A tryptophan on a helix of the target, a TIGR03792 family protein from Synechococcales, sits among leucines and glutamates, giving a nanobody both greasy and charged surface to meet. Nothing here was measured: every structure and every change in binding is a model's prediction.

Target: MAHATTGVAGAGARAEAGAFEFLRLRVPAEQRNCWLQAEAVGWGPWLERQQGFAGRELFWNARDTEGVLLIRWRRASDWHGLAETSLAEPQQRFEAEARRCLALPATADNPFALLGSAELLPQP

Starting nanobody: EVQLVESGGGVVQPGRSLRLSCAASGFTFRKYVMHWVRQAPGKGLEWIGWISSAGYTEYNPSLKSLVTISRDDSTNTLYLQMNSLRAEDTAIYYCARGFPYYGFDRIYYWGKGTLVTVSS

The predicted pose of the binder on its target:
Amino acid sequence: MAHATTGVAGAGARAEAGAFEFLRLRVPAEQRNCWLQAEAVGWGPWLERQQGFAGRELFWNARDTEGVLLIRWRRASDWHGLAETSLAEPQQRFEAEARRCLALPATADNPFALLGSAELLPQP
Amino acid sequence: EVQLVESGGGVVQPGRSLRLSCAASGFTFRKYVMHWVRQAPGKGLEWIGWISSAGYTEYNPSLKSLVTISRDDSTNTLYLQMNSLRAEDTAIYYCARGFPYYGFDRIYYWGKGTLVTVSS
Repeated sequence: MAHATTGVAGAGARAEAGAFEFLRLRVPAEQRNCWLQAEAVGWGPWLERQQGFAGRELFWNARDTEGVLLIRWRRASDWHGLAETSLAEPQQRFEAEARRCLALPATADNPFALLGSAELLPQP
Repeated sequence: EVQLVESGGGVVQPGRSLRLSCAASGFTFRKYVMHWVRQAPGKGLEWIGWISSAGYTEYNPSLKSLVTISRDDSTNTLYLQMNSLRAEDTAIYYCARGFPYYGFDRIYYWGKGTLVTVSS
């Protein structure tokens, strides 16, 4: 009865994500690099500090010019428990970097329109 | 303080149309995603749809042909147009504010609701 086999089985039984946050955004081709920069400056560092955050993946759909995010949460409650007030700072940083990168005026709204979101549940 | 006040509810005959309004105050309305949700007597909450700050909409597939969500950012007002009303559309209708990006499906602020009764 191997010590490592028991540890591996235990680790596999504690699978990393219980829910995924799915986001779709309008991201025109010429703005893609600025979107990625804004994500890296604004949301990336903040997410790394959140309880239950287990990584994210960013995609760009060239046909429809959409950005797609999958954000991995260990438990749905870790995501659902975030306070709206805690979201303001990373959103403000994201928007400021997007404005800077795209050379938009300080009064411009978020240039990447939200198209939709969902909660995705892992399937066996 | 964030306030959302729905209006336009009442008693209406089956087959008719009704437009509900939601007056928003205490925040910069044009920057937020807005939702409509309803609760029929003795039932759980049913999401109707949302409208983004840029005007993009998405609807509950079961209601998609019957409803239209719009917004007027100059008057801070959210609207729900409902057509071909049926008895099962009797519910309390709520408007709600959503965050415009991460946490989008989290509804933190709700109105008090307006009752719609569809009966002959």

Numbering is sequential along each chain, with no antibody scheme. Each candidate is built from the incumbent, the best design so far, and compared with it.

## Candidate 1: Tyr56 and Arg106

The edits p.Tyr56Arg and p.Arg106Ile replace a CDR2 ring resting on target Leu115 and a CDR3 arginine lying against target His80. Predicted affinity falls sharply. No reliable complex emerges, though putting a charge beside leucine is a plausible cost.

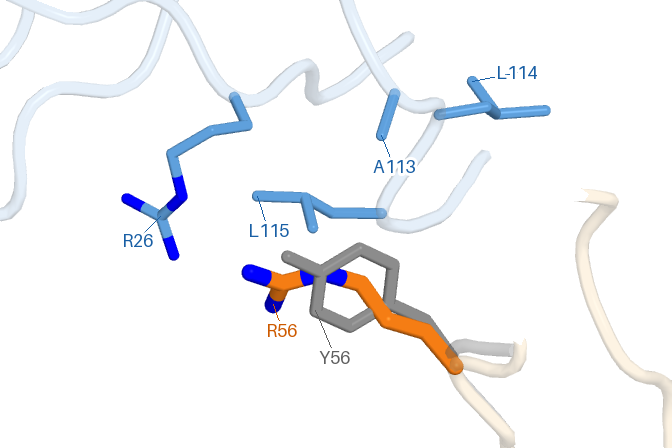
The edit p.Tyr56Arg, overlaid on the incumbent's pose, with the old side chain gray, the new orange, and target residues including Leu115 blue. Throughout, dashed lines are the polar contacts of just the one model drawn; the description keeps to bonds found in a majority of the models.

## Candidate 2: Phe99 and Asp105

In CDR3, p.Phe99Leu removes a ring touching target Trp43, Glu84, Leu87, Ala88 and Gln91, while p.Asp105Asn neutralizes a residue without a steady partner. Predicted binding is reduced. Leucine keeps only target Glu84 and Leu87, asparagine merely grazes the surface, and binder Tyr101 loses its hydrogen bond to target Trp35. Leucine may be too small to bridge these helices.

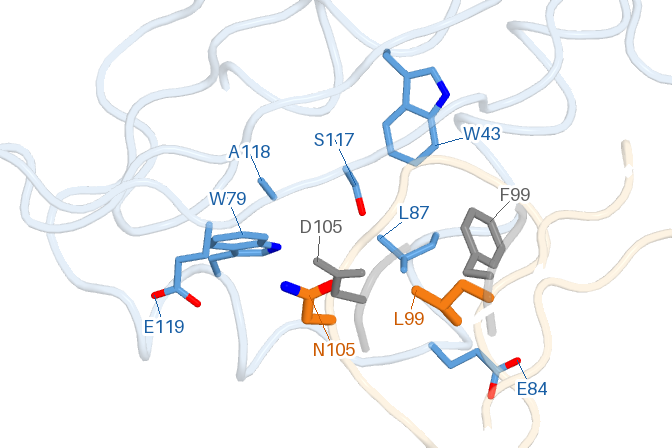
The edits p.Phe99Leu and p.Asp105Asn, with target Trp43, Leu87 and Ser117.

## Candidate 3: Asp105 and Arg106

Here p.Asp105Gly removes that unpartnered side chain, and p.Arg106Ile replaces the arginine on target His80. Predicted affinity rises, making this the incumbent. Isoleucine touches target Trp79 as well as His80, a hydrophobic fit that probably helps, although glycine's share is unknown. This also points suspicion for candidate 1 toward p.Tyr56Arg.

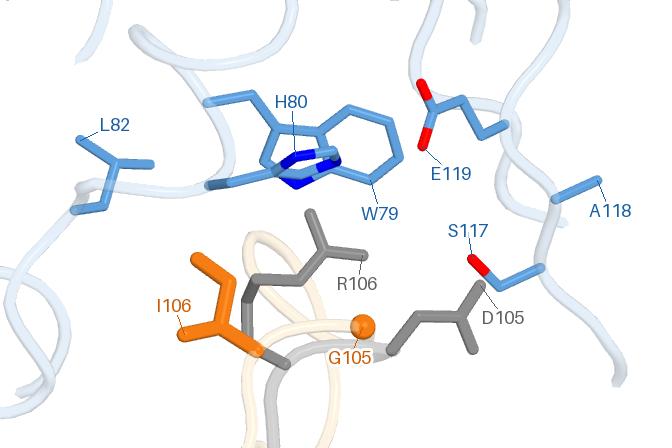
The edits p.Arg106Ile and p.Asp105Gly, with target Trp79 and His80.

## Candidate 4: Arg97 and Tyr102

Within CDR3, p.Arg97Tyr removes a salt bridge to target Glu84. Its companion, p.Tyr102Asn, replaces a ring nestled among target Leu23, Trp43, Leu47, Leu69 and Ile71 and hydrogen-bonded to Glu39 and Arg56. The pair is predicted to destabilize the complex severely. The model cannot place the binder confidently, perhaps because asparagine leaves that pocket largely empty.

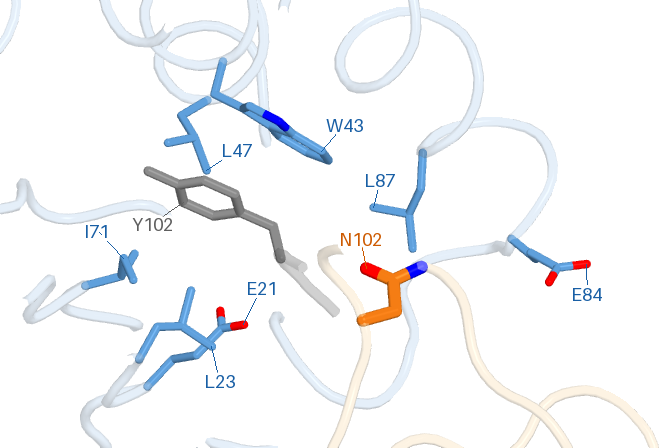
The edit p.Tyr102Asn on the incumbent's pose, with target Trp43, Leu47 and Ile71.

## Candidate 5: Trp50 and Ile106

With p.Trp50Leu, CDR2 loses an indole spanning target Leu114, Leu115 and Gly116; p.Ile106Tyr enlarges the residue beside target Trp79 and His80. Predicted binding is greatly reduced, leaving no trustworthy structure. Either lost coverage or new crowding could be responsible.

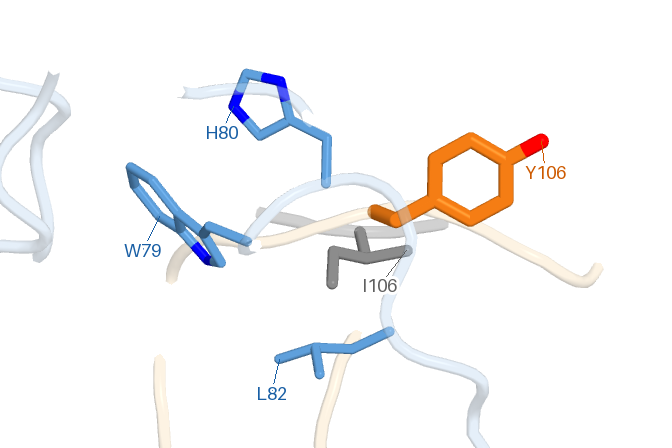
The edit p.Ile106Tyr on the incumbent's pose, with target Trp79 and His80.

## Candidate 6: Arg97 and Gly103

This candidate combines p.Arg97His, at the bridge to target Glu84, with p.Gly103Met, where the CDR3 backbone hydrogen-bonds to target Glu21. Predicted affinity falls steeply. Methionine keeps that bond and reaches target Trp46, Trp73 and Trp79, but histidine only brushes Glu84. The lost bridge, or strain in the loop, may outweigh the extra packing.

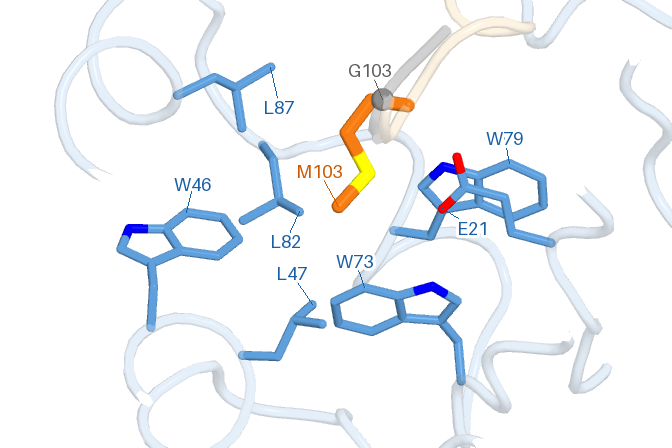
The edit p.Gly103Met, with target Glu21, Trp46, Trp73 and Trp79.

## Candidate 7: Tyr32 and Tyr109

Both p.Tyr32Lys and p.Tyr109Arg add positive charge near target Glu84, which the first tyrosine skims and the second leans against. Predicted binding is much reduced. With the docking uncertain, contacts offer no explanation.

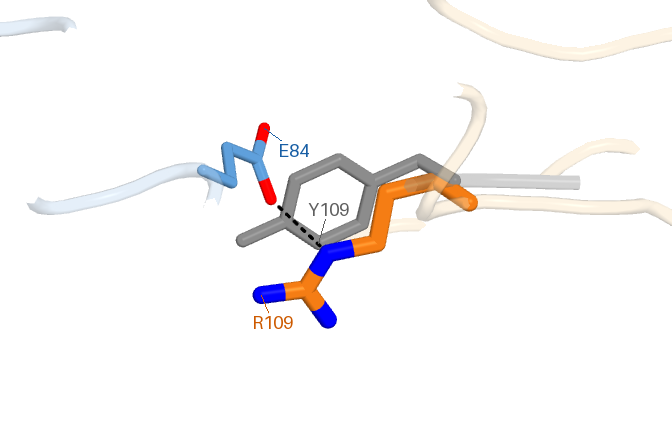
The edit p.Tyr109Arg, with target Glu84.

## Candidate 8: Lys31 and Tyr101

In CDR1, p.Lys31His replaces a positive charge close to target Arg99. In CDR3, p.Tyr101Lys replaces a ring that contacts target Leu23, Leu25, Trp43, Leu69, Gln91 and Phe94 and hydrogen-bonds to Trp35 and Glu39. A large fall in predicted affinity follows, with no convincing binding geometry. Flexible, charged lysine is probably a poor filler for this mostly hydrophobic pocket.

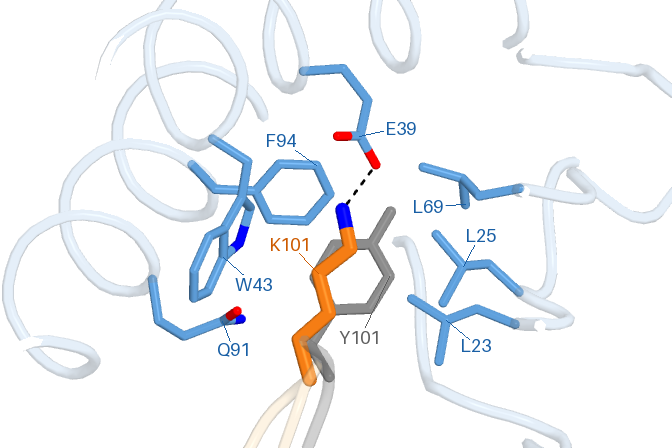
The edit p.Tyr101Lys, with target Leu25, Glu39, Trp43 and Phe94.

## Candidate 9: Tyr102 and Tyr108

The edit p.Tyr102Asp puts an acid in the pocket by target Trp43. Alongside it, p.Tyr108His replaces a ring lying along target Leu82 to Glu84 and hydrogen-bonding to their backbone. Together they are predicted to destabilize the complex badly. No dependable structure results, but burying aspartate near target Glu39 would likely be costly.

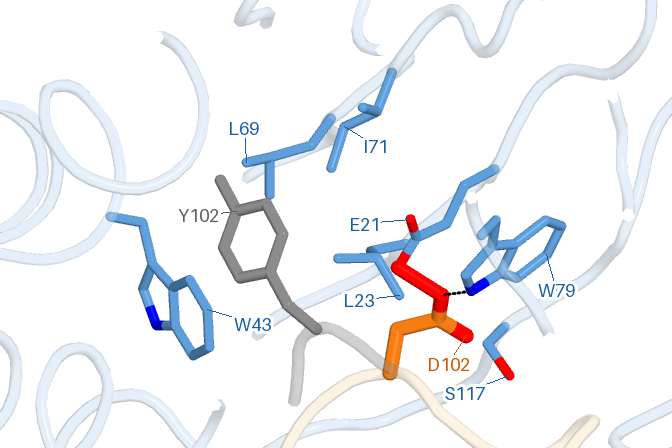
The edit p.Tyr102Asp, with target Glu21, Leu23 and Trp43.

## Candidate 10: Ser52 and Phe104

Next, p.Ser52Met lengthens a CDR2 residue that just reaches target Leu114, and p.Phe104Asn removes a CDR3 ring touching Leu114 and Ser117. Predicted binding is essentially unchanged, so the incumbent stays. Methionine stretches along target Leu114 to Gly116, and asparagine hydrogen-bonds to Ser117, while binder Trp50 loses target Leu115. These gains and losses may cancel.

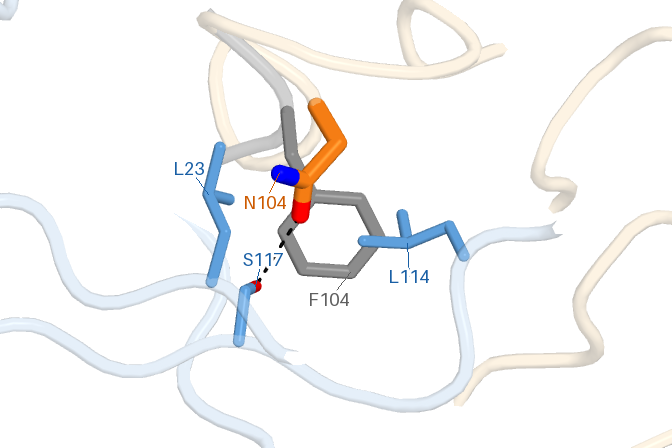
The edit p.Phe104Asn, with target Leu114 and Ser117.

## Candidate 11: Tyr102 and Phe104

Here p.Tyr102Val shrinks the pocket residue by target Trp43, and p.Phe104Tyr adds a hydroxyl near target Leu114 and Ser117. Predicted affinity falls a long way, and the binder's placement is unresolved. Valine is hydrophobic, but presumably needs the reach and hydrogen bonds that tyrosine supplies.

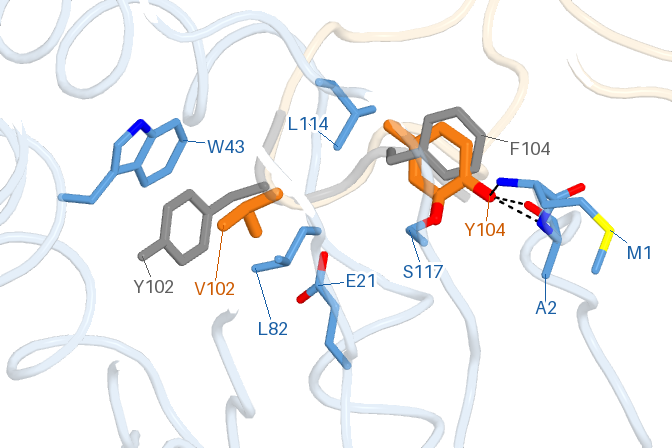
The edits p.Tyr102Val and p.Phe104Tyr, with target Trp43, Leu114 and Ser117.

## Candidate 12: Glu58 and Tyr101

The CDR2 edit p.Glu58Asn changes a residue grazing target Gly116 and Ser117; p.Tyr101Arg replaces the ring bonded to target Trp35 and Glu39. Predicted binding is reduced. Asparagine bonds to the target's Ser117 backbone. Arginine forms a salt bridge with target Glu39, but contacts less of the pocket and approaches the target's positive Arg56. Binder Tyr102 also loses its hold on Glu39, so the bridge seems a poor trade.

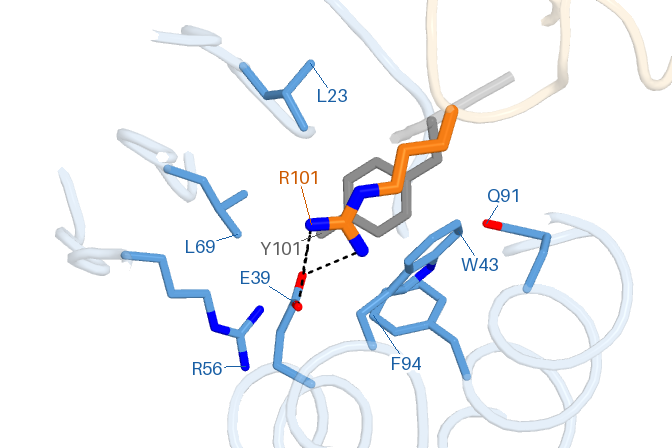
The edit p.Tyr101Arg, with target Glu39, Trp43 and Arg56.

## Candidate 13: Phe104 and Gly105

With p.Phe104Ala, the ring on target Leu114 and Ser117 becomes a methyl, while p.Gly105Asp returns an acid to a position lacking steady contacts. Predicted affinity rises sharply, and this becomes the incumbent. Alanine hardly meets the target, but aspartate hydrogen-bonds to target Ser117 and the Ala118 backbone. Since the starting design's Asp105 has no steady partner, its changed neighbours may be what lets it reach the strand.

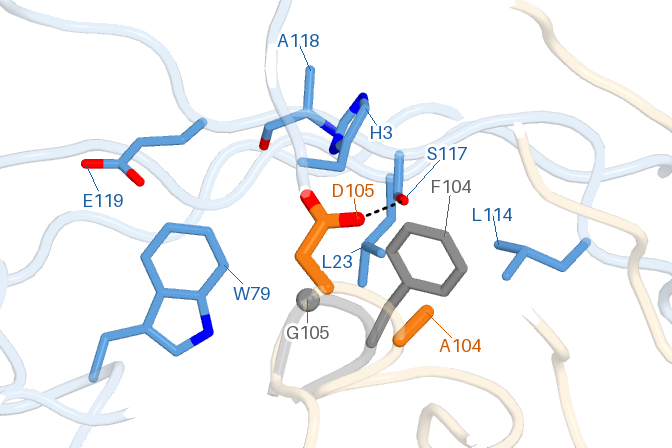
The edits p.Gly105Asp and p.Phe104Ala, with target Leu114, Ser117 and Ala118.

## Candidate 14: Arg97 and Phe99

The edit p.Arg97Lys swaps the cation paired with target Glu84, and p.Phe99Tyr extends the ring against target Trp43, Glu84, Leu87 and Gln91. Predicted binding stays about level, and neither edit is carried forward. Lysine preserves the bridge, suggesting that charge is what matters. Tyrosine loses target Trp43 but hydrogen-bonds to the Leu87 and Ala88 backbone, possibly an even exchange.

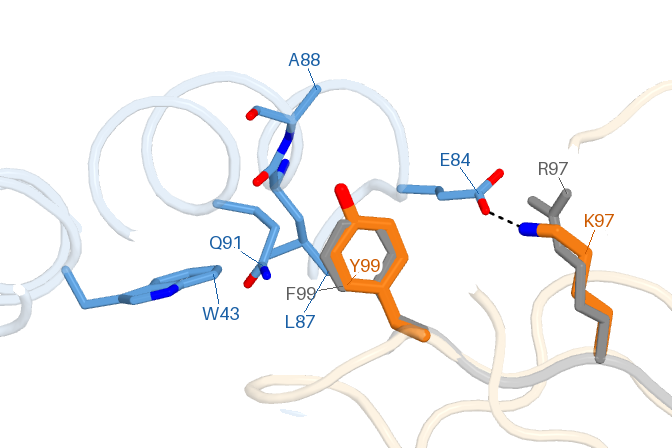
The edits p.Phe99Tyr and p.Arg97Lys, with target Glu84, Leu87 and Ala88.

## Candidate 15: Glu58 and Gly98

This time p.Glu58Asn, at a residue now bonded to the target's Ser117 backbone, accompanies p.Gly98Ser, at a CDR3 position without steady contacts. The pair is predicted to stabilize the complex, giving a new incumbent. Asparagine bonds to the target's Leu115 backbone, and binder Trp50 gains a hydrogen bond to target Ser117. That rearrangement may explain the gain, although serine, still unpartnered, could help shape the loop.

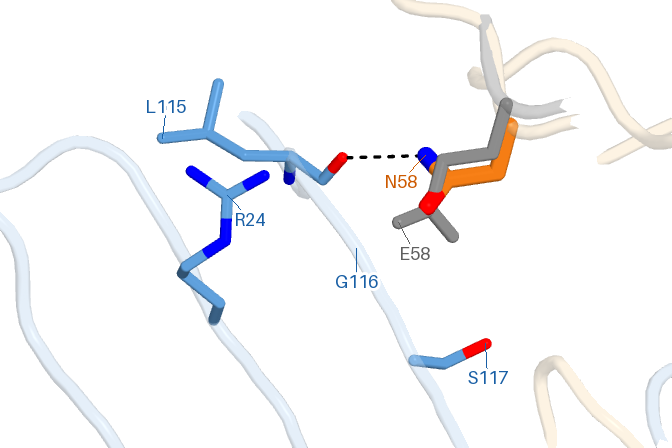
The edit p.Glu58Asn, with target Leu115 and Ser117.

## Candidate 16: Ser52 and Tyr56

In CDR2, p.Ser52Asp replaces a serine now bonded to the target's Leu114 backbone, and p.Tyr56Thr removes the ring over target Ala113 and Leu115. Predicted binding is heavily reduced, with no credible complex to inspect. Threonine likely covers too little, and aspartate may suit the nonpolar surroundings poorly.

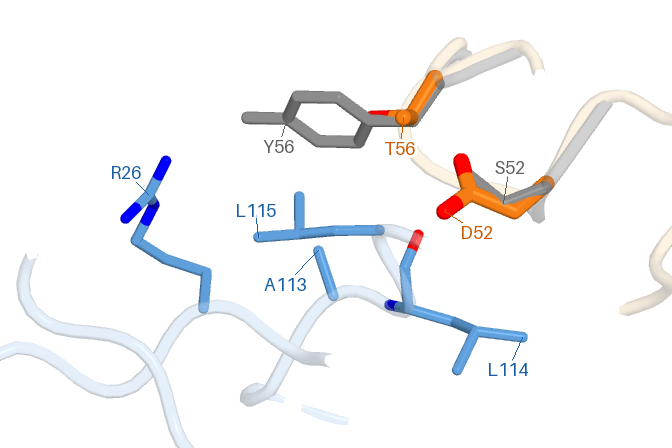
The edits p.Tyr56Thr and p.Ser52Asp on the incumbent's pose, with target Leu114 and Leu115.

## Candidate 17: His35 and Tyr102

The edit p.His35Ser alters a CDR1 residue with no steady target contact, while p.Tyr102Gln replaces the pocket ring bonded to target Glu39 and Arg56. Predicted affinity falls substantially. Serine remains unengaged. Glutamine still touches target Leu23, Trp43, Leu47 and Ile71 but makes neither hydrogen bond, suggesting that occupying the pocket is insufficient.

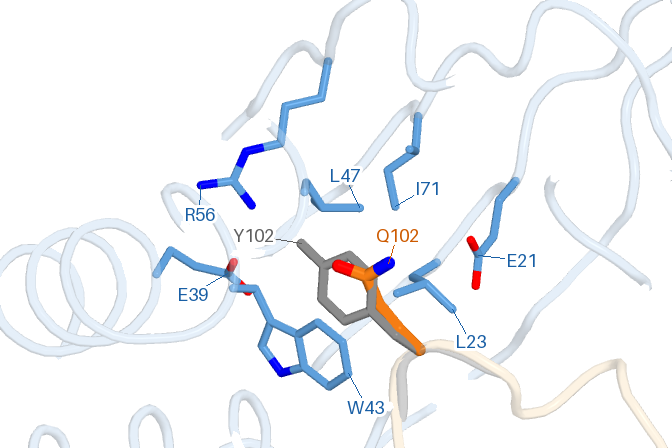
The edit p.Tyr102Gln, with target Glu39, Trp43 and Arg56.

## What the predictions favor

Candidate 15 is the best overall, with predicted binding far improved over the start. It carries p.Glu58Asn, p.Gly98Ser, p.Phe104Ala and p.Arg106Ile, with position 105 back at aspartate.

Final nanobody: EVQLVESGGGVVQPGRSLRLSCAASGFTFRKYVMHWVRQAPGKGLEWIGWISSAGYTNYNPSLKSLVTISRDDSTNTLYLQMNSLRAEDTAIYYCARSFPYYGADIIYYWGKGTLVTVSS

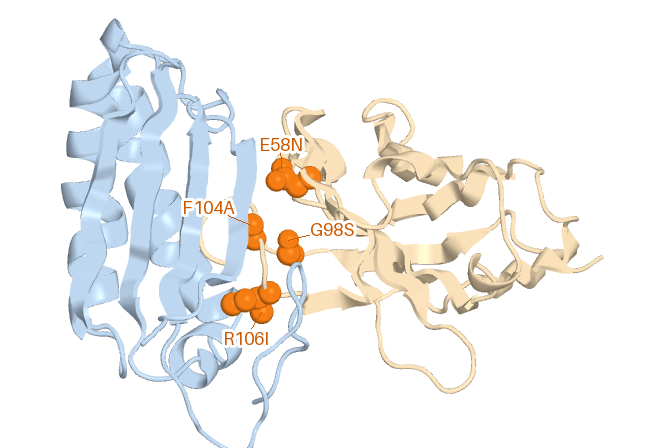
The final complex, target pale blue and binder pale orange, with side chains that differ from the start as orange spheres.

Because edits come in pairs, individual preferences remain inferences. The predictions favor tyrosines at binder positions 101 and 102, filling the hydrophobic space around target Trp43 while hydrogen-bonding to Glu39. Around them, the binder does best with an aromatic ring at 99, arginine or lysine at 97 facing target Glu84, glycine at 103, and tyrosines at 108 and 109.

Along the target's Leu114 to Ala118 stretch, they favor binder Trp50 and Tyr56 for coverage, Asn58 for backbone hydrogen bonding, and small Ala104 paired with Asp105. Binder Ile106 suits the nearby target Trp79. Avoid shrinking or charging the central tyrosines, stripping the CDR2 rings, or giving up the salt bridge to target Glu84 in exchange for more packing.